# Fitting an antibody Fv to an RNA-binding protein

The surface this antibody covers runs across several strands of its target, an RNA-binding protein, and takes in a glycine-containing loop, the edge of a helix and a charged tail. It mixes nonpolar side chains with charges and exposed backbone.

Target sequence: MGDLWLGNIDEDTTDDEIREFLCKYGFPSFDSIKRVPGTGERPAAVVTFDSVEPHVLRRFQPRLHNMLWKDRKLVVQVMPERHEH

Starting antibody: VH: EVQLVQSGAEVKKPGASVKVSCKASGYTFSQTIIHWVRQAPGQGLEWIGGIIFGISTAFYRRKFQGRVTMTADTSTSTVYMELSSLRSEDTAVYYCARTLGYKLYFDYWGQGTLVTVSS VL: DVQVTQSPSSLSASVGDRVTITCRSSESLTYSSGKNYLSWYLHKPGKAPQLLIYEASNRASGVPDRFSGSGSGTDFTLTISSLQPEDFATYYCQQQLDDPYTFGQGTKVEIK

Computed backbone of the complex, before any changes:
């Protein structure tokens, strides 16, 4: 299971827009998403891939980090592995 | 200025649990990740895990899975680490430390909490 | 697990000396357009650890310019250009490329 932090996203960007964007750049469809509010200007999201390990996600990170998407520079960071139950 | 203030020293018996608090001030907390790091006497630093404050998503080093729980209380800007089934080798100073979620380094640290496990 | 190993484990130096500490990683820490997932911390007994260097070479806010970091790949260096009395401490490198986030064993810097 791997978690991807997506920072500096527009707060009106939909979950489907995020999913389509990540899939365009080679990610599988994420299994869940949580929104992390910003201090008024820098919202973030954490997307979870149940069947993808963090080290695999790191191979995709360089493609996206600092990419201009919807007029914002994306922040993309692979998070530490979570443990199930 | 960001400050992380931890709860005071604890003395516990083997088999008990301890809950250490870490209160953040001086900054917006939603995208903060609070990590926990410990140092046993005469040893180096050991990462335990962390929690994303704004969504209460926690991740634990495999070594501690099943014994550690991290929680966040947004109303008090406080995170907690609870370590159960304590053993003598859990005697250490426990630190909380912060990252902003897109950064991978601990820029602010709490003062540490000594937990002593003695039989 | 990604392991990081520091050298030396301890050293003695005089005020004004140039001190060099190395950190070697079992795997490359250079990733994502050259970003290095290595940081350096200073730790004095009874005090919180303090971030000195992040991303291998960037000095943290408030850290004196006598501290510098360099390196990439698997080999990294912390340099103190002119050791001061307040620099007695144990220095740790840490990688955050992959979990578990591991620290070096520490380098204790003592004054002669």
């Amino acid at each position: 299971m791997g978690d991807l932090w997506l920072g500096n996203i527009d707060e009106d960007t939909t979950d489907d827009e995020i999913r389509e964007f990540l899939c365009k750049y080679g990610f599988p469809s994420f299994d869940s998403i949580k929104r992390v509010p910003g201090t008024g200007e820098r919202p973030a999201a954490v997307v979870t891939f149940d069947s993808v390990e963090p080290h695999v996600l790191r191979r995709f990170q360089p493609r996206l980090h600092n990419m201009l998407w919807k007029d914002r520079k994306l922040v993309v960071q692979v998070m530490p592995e979570r443990h199930e139950h | 200025e960001v400050q992380l203030v931890q709860s005071g020293a604890e003395v516990k018996k083997p088999g008990a649990s301890v809950k250490v608090s870490c209160k953040a001030s001086g900054y917006t907390f939603s995208q903060t990740i609070i990590h926990w790091v410990r140092q046993a006497p005469g040893q180096g630093l050991e990462w335990i895990g962390g929690i994303i404050f704004g969504i209460s998503t926690a991740f634990y080093r495999r070594k501690f899975q099943g014994r550690v729980t991290m929680t966040a209380d947004t109303s008090t800007s406080t995170v907690y680490m609870e370590l159960s089934s304590l053993r003598s080798e859990d005697t250490a100073v426990y630190y909380c430390a912060r990252t902003l979620g897109y950064k991978l380094y601990f820029d602010y640290w709490g003062q540490g909490t000594l937990v002593t496990v003695s039989s | 697990d990604v392991q990081v190993t520091q050298s030396p484990s301890s050293l003695s130096a005089s005020v004004g000396d140039r001190v060099t500490i190395t950190c070697r990683s079992s795997e490359s820490l250079t990733y994502s357009s050259g970003k290095n997932y290595l940081s350096w911390y200073l730790h004095k007994p009874g005090k919180a650890p303090q971030l000195l260097i992040y991303e291998a070479s960037n000095r943290a806010s408030g850290v004196p310019d006598r501290f510098s970091g360099s390196g990439s790949g698997t080999d990294f260096t912390l340099t103190i250009s002119s050791l001061q009395p307040e620099d007695f401490a144990t220095y740790y490198c840490q990688q955050q490329l992959d979990d578990p986030y591991t620290f070096g064993q520490g380098t204790k810097v003592e004054i002669k």

None of these binders has been made or tested, so all structures and binding effects are computed predictions. Antibody residues carry the label VH or VL and are numbered sequentially along each chain shown; all other residues belong to the target. Each mutant is built from the best design so far, the current lead, and compared with it.

## The strands, loop and tail

Q: Would ordering VH Y102F give me a better binder than I have now?

A: No, it is predicted to be equivalent, and the lead stays. In CDR-H3, the tyrosine rests against target V75. Phenylalanine, lacking the hydroxyl, lies instead against W5, Q77, M79 and P80. The ring seems to find comparable packing in either place.

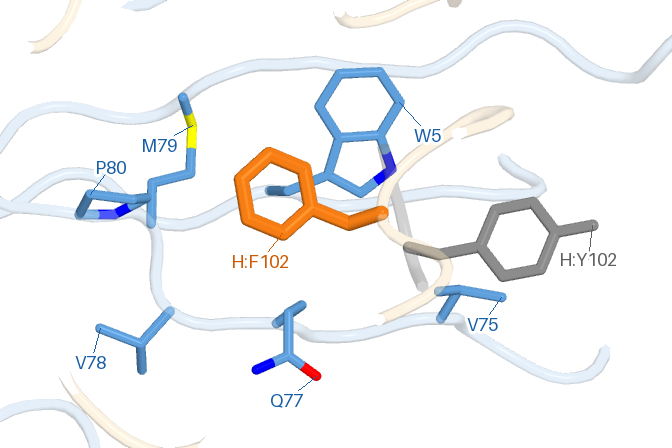
VH Y102F near target W5, V75, Q77, M79 and P80, with the old side chain gray, the new one orange and target residues blue. Dashes in these pictures mark polar contacts in a single prediction; only those that persist from model to model count as bonds in the text.

Q: Does VL D99Y undermine what the current lead already does well against the target?

A: Yes, predicted binding is far worse, and the swap is dropped. This CDR-L3 aspartate touches target P80 and hydrogen-bonds to the backbone of E81, despite that residue's like charge. The mutant cannot be placed reliably, so its contacts are unknown. Tyrosine may be too bulky here.

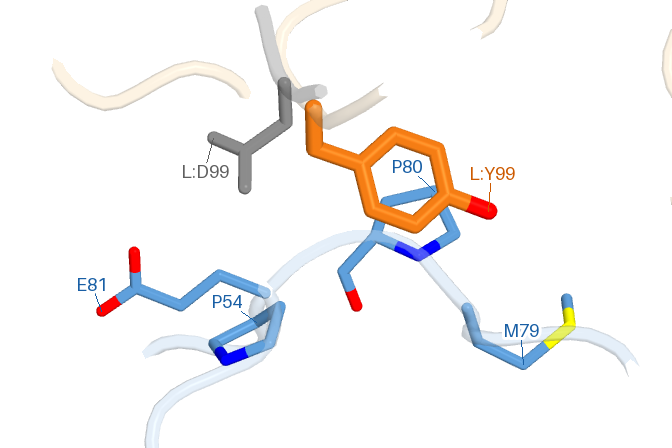
VL D99Y overlaid on the earlier design's pose, beside target M79, P80 and E81.

Q: Is binding to the target lower or higher after VH T57P?

A: Much lower, by prediction, so threonine stays. From CDR-H2 it hydrogen-bonds to target K34 and leans on R82. The proline mutant has no trustworthy bound arrangement. Proline lacks the hydroxyl and restricts the backbone, either of which could explain the loss.

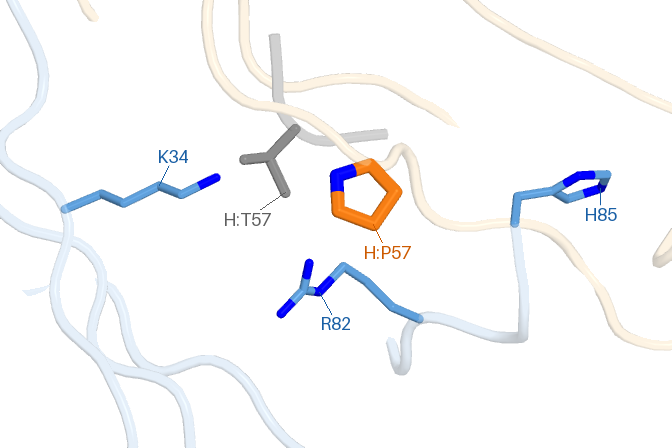
VH T57P with target K34, R82 and H85.

Q: Would ordering VH Q31S get me a better binder?

A: No, a worse one is predicted, and glutamine remains. In CDR-H1 it lies against target W5 and V36 and hydrogen-bonds to the backbone of P37 and R42. Serine only grazes W5, V36, P37 and E41, and is probably too short to make those bonds.

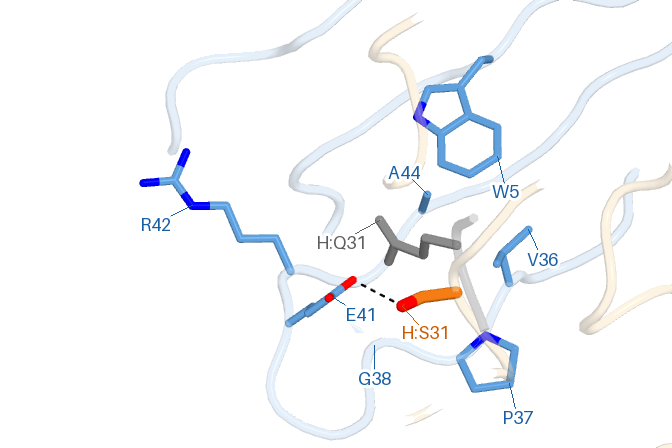
VH Q31S among target W5, V36, P37, E41 and R42.

## The helix edge and the tail

Q: Does VL Y31D undermine what the current lead does well?

A: No, it builds on it, with better predicted binding, and becomes the current lead. Both side chains at this CDR-L1 position touch target P62. Elsewhere, VH Q31 gains contact with E41, and VH Y102 with Q77. The local contact does not explain the gain. A negative charge may suit this arginine-rich stretch of the target, though the aspartate forms no modelled salt bridge.

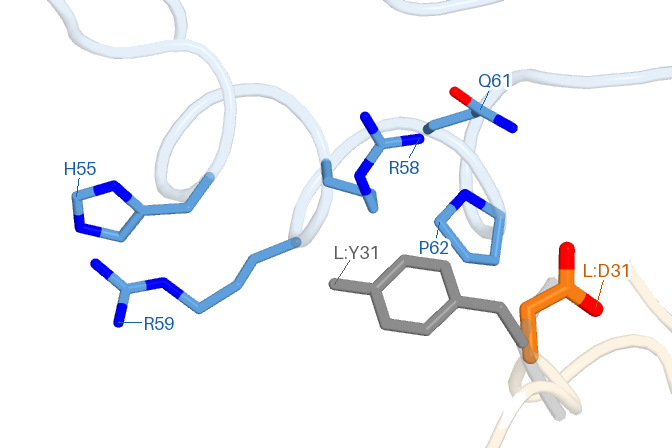
VL Y31D beside target R58, R59, Q61 and P62.

Q: Is binding lower or higher after VH F59Y?

A: Higher in the prediction, and this swap joins VL Y31D in the current lead. The CDR-H2 phenylalanine sits against target M79 and P80. Tyrosine keeps that packing, also touches D3 and R82, and hydrogen-bonds to D3. The likely benefit is a hydroxyl that finds a polar partner while the ring keeps its nonpolar neighbours.

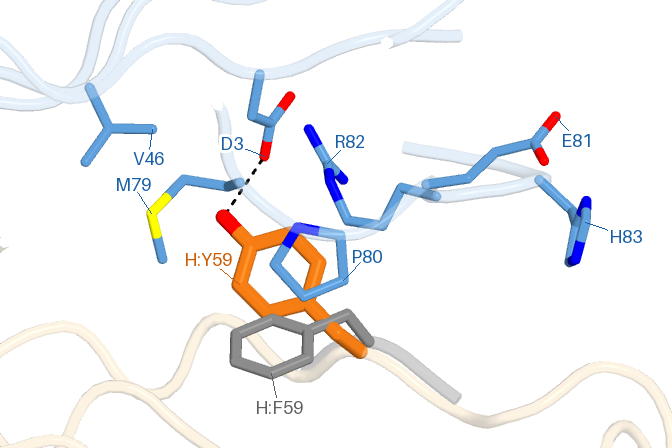
VH F59Y with target D3, M79, P80 and R82.

Q: Would I get a better binder by ordering VL S32E?

A: No, an equivalent one is expected, so the swap is set aside. The CDR-L1 serine only brushes target P62, whereas glutamate settles against it. Neither the closer contact nor the extra negative charge appears to add much.

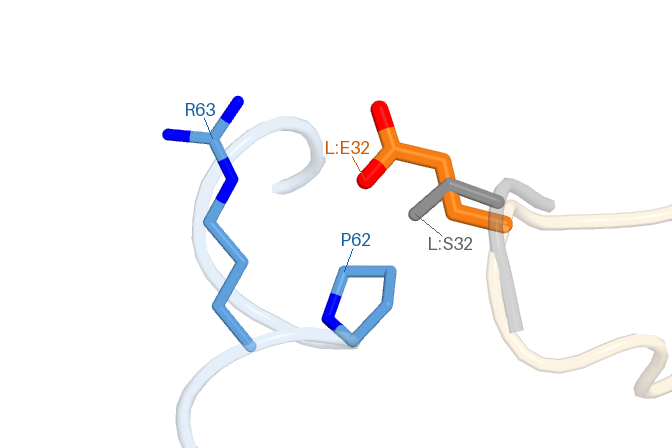
VL S32E next to target P62 and R63.

Q: Does VL D99W undermine the current lead's fit to the target?

A: Yes, severely, according to the prediction, and aspartate is kept. Tryptophan contacts target M79 and P80 but gives up the packing and backbone hydrogen bond at E81. VH W47 and VL Y101 also lose P80, and the backbone of VL L97 loses its bond to R58. Taken with the tyrosine mutant, this suggests that a large ring disrupts the site, outweighing any relief from charge repulsion.

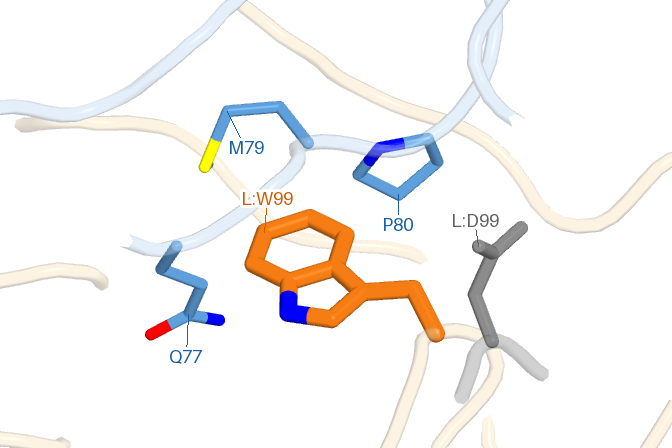
VL D99W near target Q77, M79 and P80, with the old binder overlaid on the new pose.

## The loop from P37 to R42

Q: Does binding end up lower or higher with VH Q31R?

A: Lower, as computed, and the lead is unchanged. Arginine preserves glutamine's packing against target W5 and V36 and its bond to the R42 backbone, and forms a salt bridge with E41. VH S30 gains packing against P37, and VH R62 against H83. However, glutamine's hydrogen bond to the P37 backbone is gone, and the additions apparently cannot make up for it.

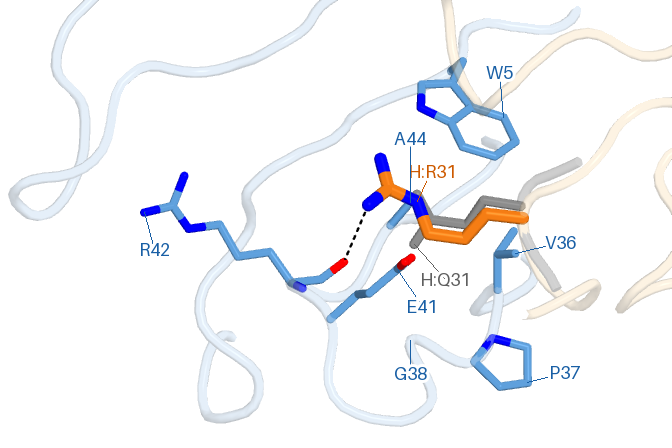
VH Q31R among target W5, V36, P37, E41 and R42.

Q: Would ordering VH S30W improve on the binder I have?

A: No, the two are predicted to be about equal, and serine stays. This CDR-H1 residue hydrogen-bonds to the backbone of target P37 and, through its own backbone, to T39. Tryptophan replaces those bonds with packing against the same residues, seemingly an even trade.

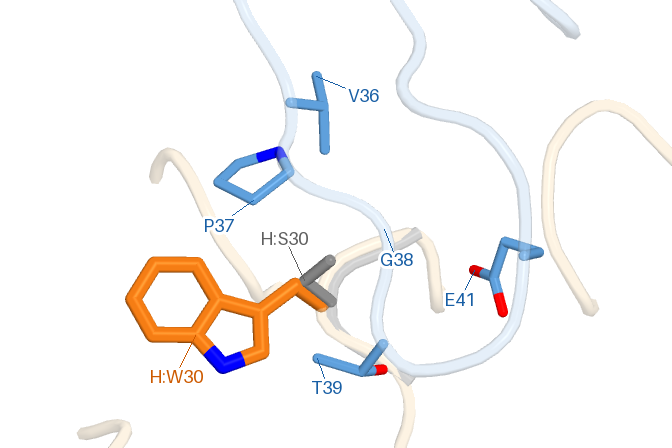
VH S30W beside target P37, G38 and T39.

## The strand face and its borders

Q: Does VH Y102L undermine what the current lead already does well?

A: Yes, modelled binding is worse, and the swap is discarded. Leucine keeps tyrosine's contacts with target V75 and Q77 and adds W5, while VH Q65 gains a hydrogen bond to E84. These contacts do not account for the decline. A flat ring may fit this face better than a branched side chain.

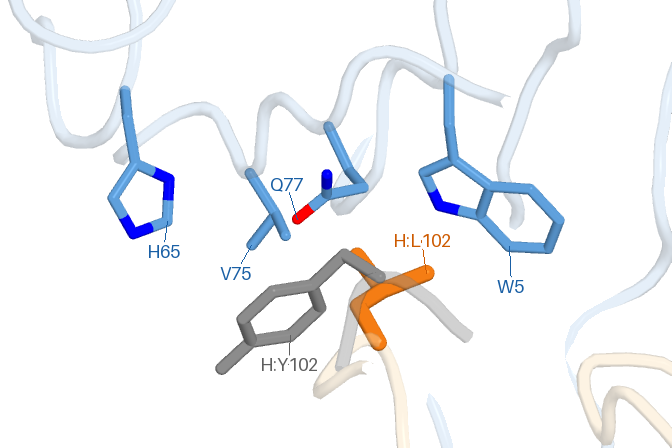
VH Y102L with target W5, H65, V75 and Q77.

Q: Is binding lower or higher after VH Y102H?

A: Neither; it is predicted to be essentially the same, and tyrosine remains. Histidine meets target V75 and Q77 just as tyrosine does. Since phenylalanine also keeps pace and leucine does not, an aromatic ring looks like the useful feature.

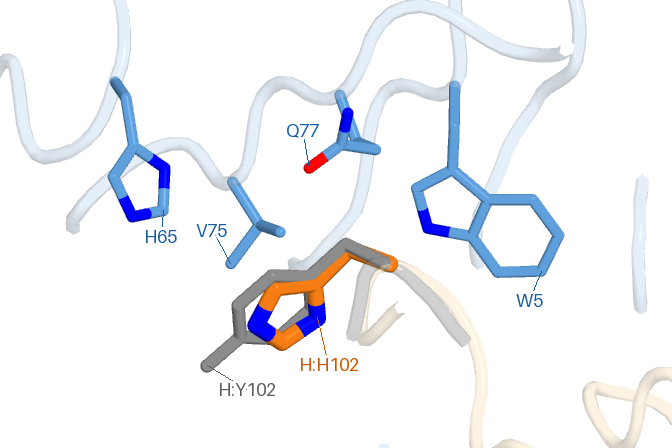
VH Y102H with target W5, H65, V75 and Q77.

Q: Would ordering VH Q31N give me a better binder than the current lead?

A: No, the prediction is a worse binder, so glutamine stays. Asparagine still touches target W5 and E41 but loses V36 and the bonds to the backbone of P37 and R42. It carries the same amide on a chain one carbon shorter, which points to reach as the problem.

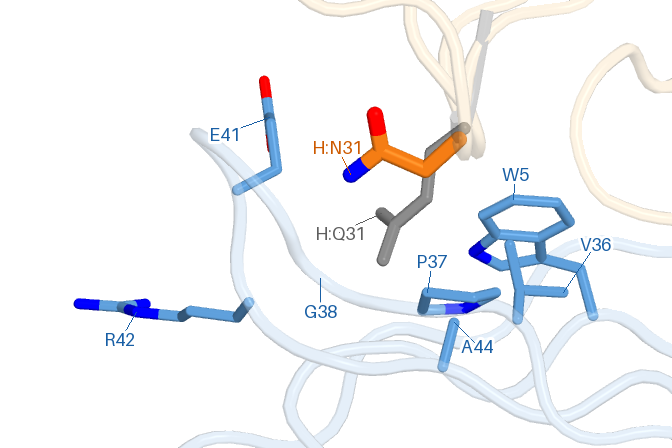
VH Q31N among target W5, V36, P37, E41 and R42.

Q: Does VH Y59I undermine the current lead's hold on the target?

A: Yes, predicted binding falls sharply, and tyrosine is retained. Isoleucine keeps target P80 and R82 but loses M79 and all contact with D3. VH I55 also parts from V46, VH T57 parts from R82, and VH R62 loses its salt bridge to E81. New contacts from VH R62 and VL D99 to H83 do not appear to compensate. The ring probably helps seat the surrounding CDR-H2 residues.

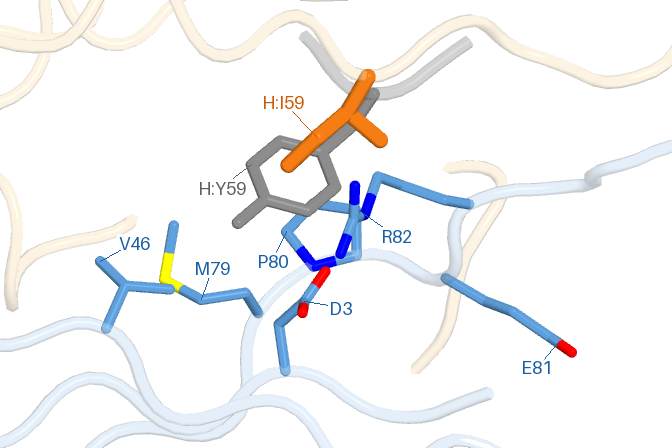
VH Y59I with target D3, V46, M79, P80, E81 and R82.

Q: Is binding to the target lower or higher after VH F29Y?

A: Neither; computed binding is about level, and the lead stands. The CDR-H1 ring moves its contact from target E41 to T39, while VH S30 exchanges its hydrogen bond to the P37 backbone for packing. This edge of the interface seems to accept either arrangement.

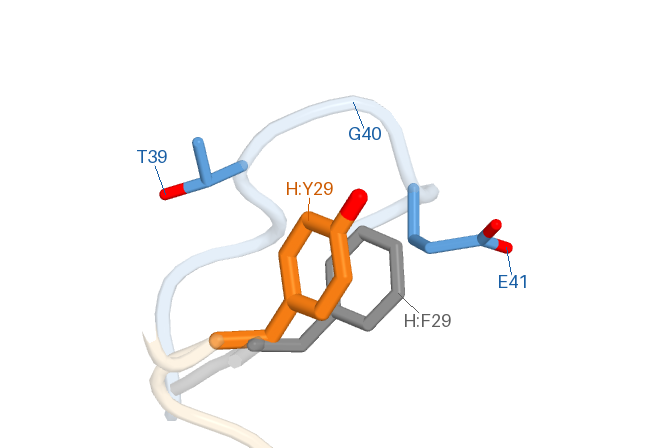
VH F29Y beside target T39, G40 and E41.

## The whole interface

The best design overall carries VL Y31D and VH F59Y, and is predicted to bind far better than the starting antibody. Its interface is modelled with confidence.

Final antibody: VH: EVQLVQSGAEVKKPGASVKVSCKASGYTFSQTIIHWVRQAPGQGLEWIGGIIFGISTAYYRRKFQGRVTMTADTSTSTVYMELSSLRSEDTAVYYCARTLGYKLYFDYWGQGTLVTVSS VL: DVQVTQSPSSLSASVGDRVTITCRSSESLTDSSGKNYLSWYLHKPGKAPQLLIYEASNRASGVPDRFSGSGSGTDFTLTISSLQPEDFATYYCQQQLDDPYTFGQGTKVEIK

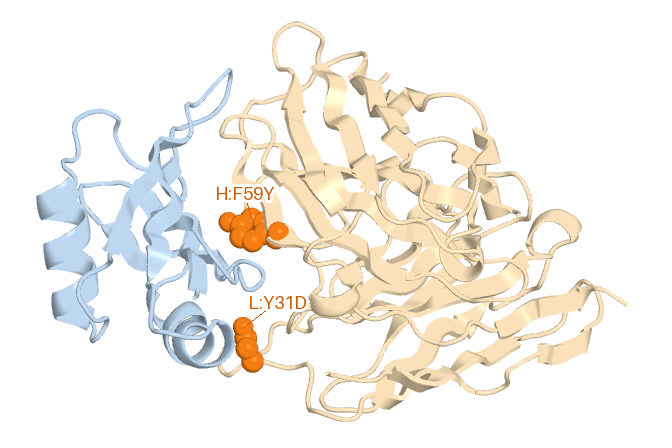
The final complex, with the target pale blue, the binder pale orange and the side chains of VL D31 and VH Y59 as orange spheres.

## What this target wants from a binder

The predictions favor tyrosine at VH 59, with its ring against target M79 and P80 and its hydroxyl within reach of D3. At VH 31 they favor glutamine, which spans W5 and V36 and bonds to the backbone of both P37 and R42. They also favor keeping VH T57 beside K34 and the small VL D99 against the E81 backbone. Near target P62, aspartate is preferred to tyrosine at VL 31.

There is more freedom at VH 102, where tyrosine, phenylalanine and histidine fare alike. VH F29Y, VH S30W and VL S32E are tolerated without predicted benefit.

The predictions argue against large rings at VL 99, proline at VH 57, branched aliphatic replacements for the rings at VH 59 and VH 102, and shorter side chains or arginine at VH 31. Weigh any new contact, even a salt bridge, against the hydrogen bonds and packing it displaces.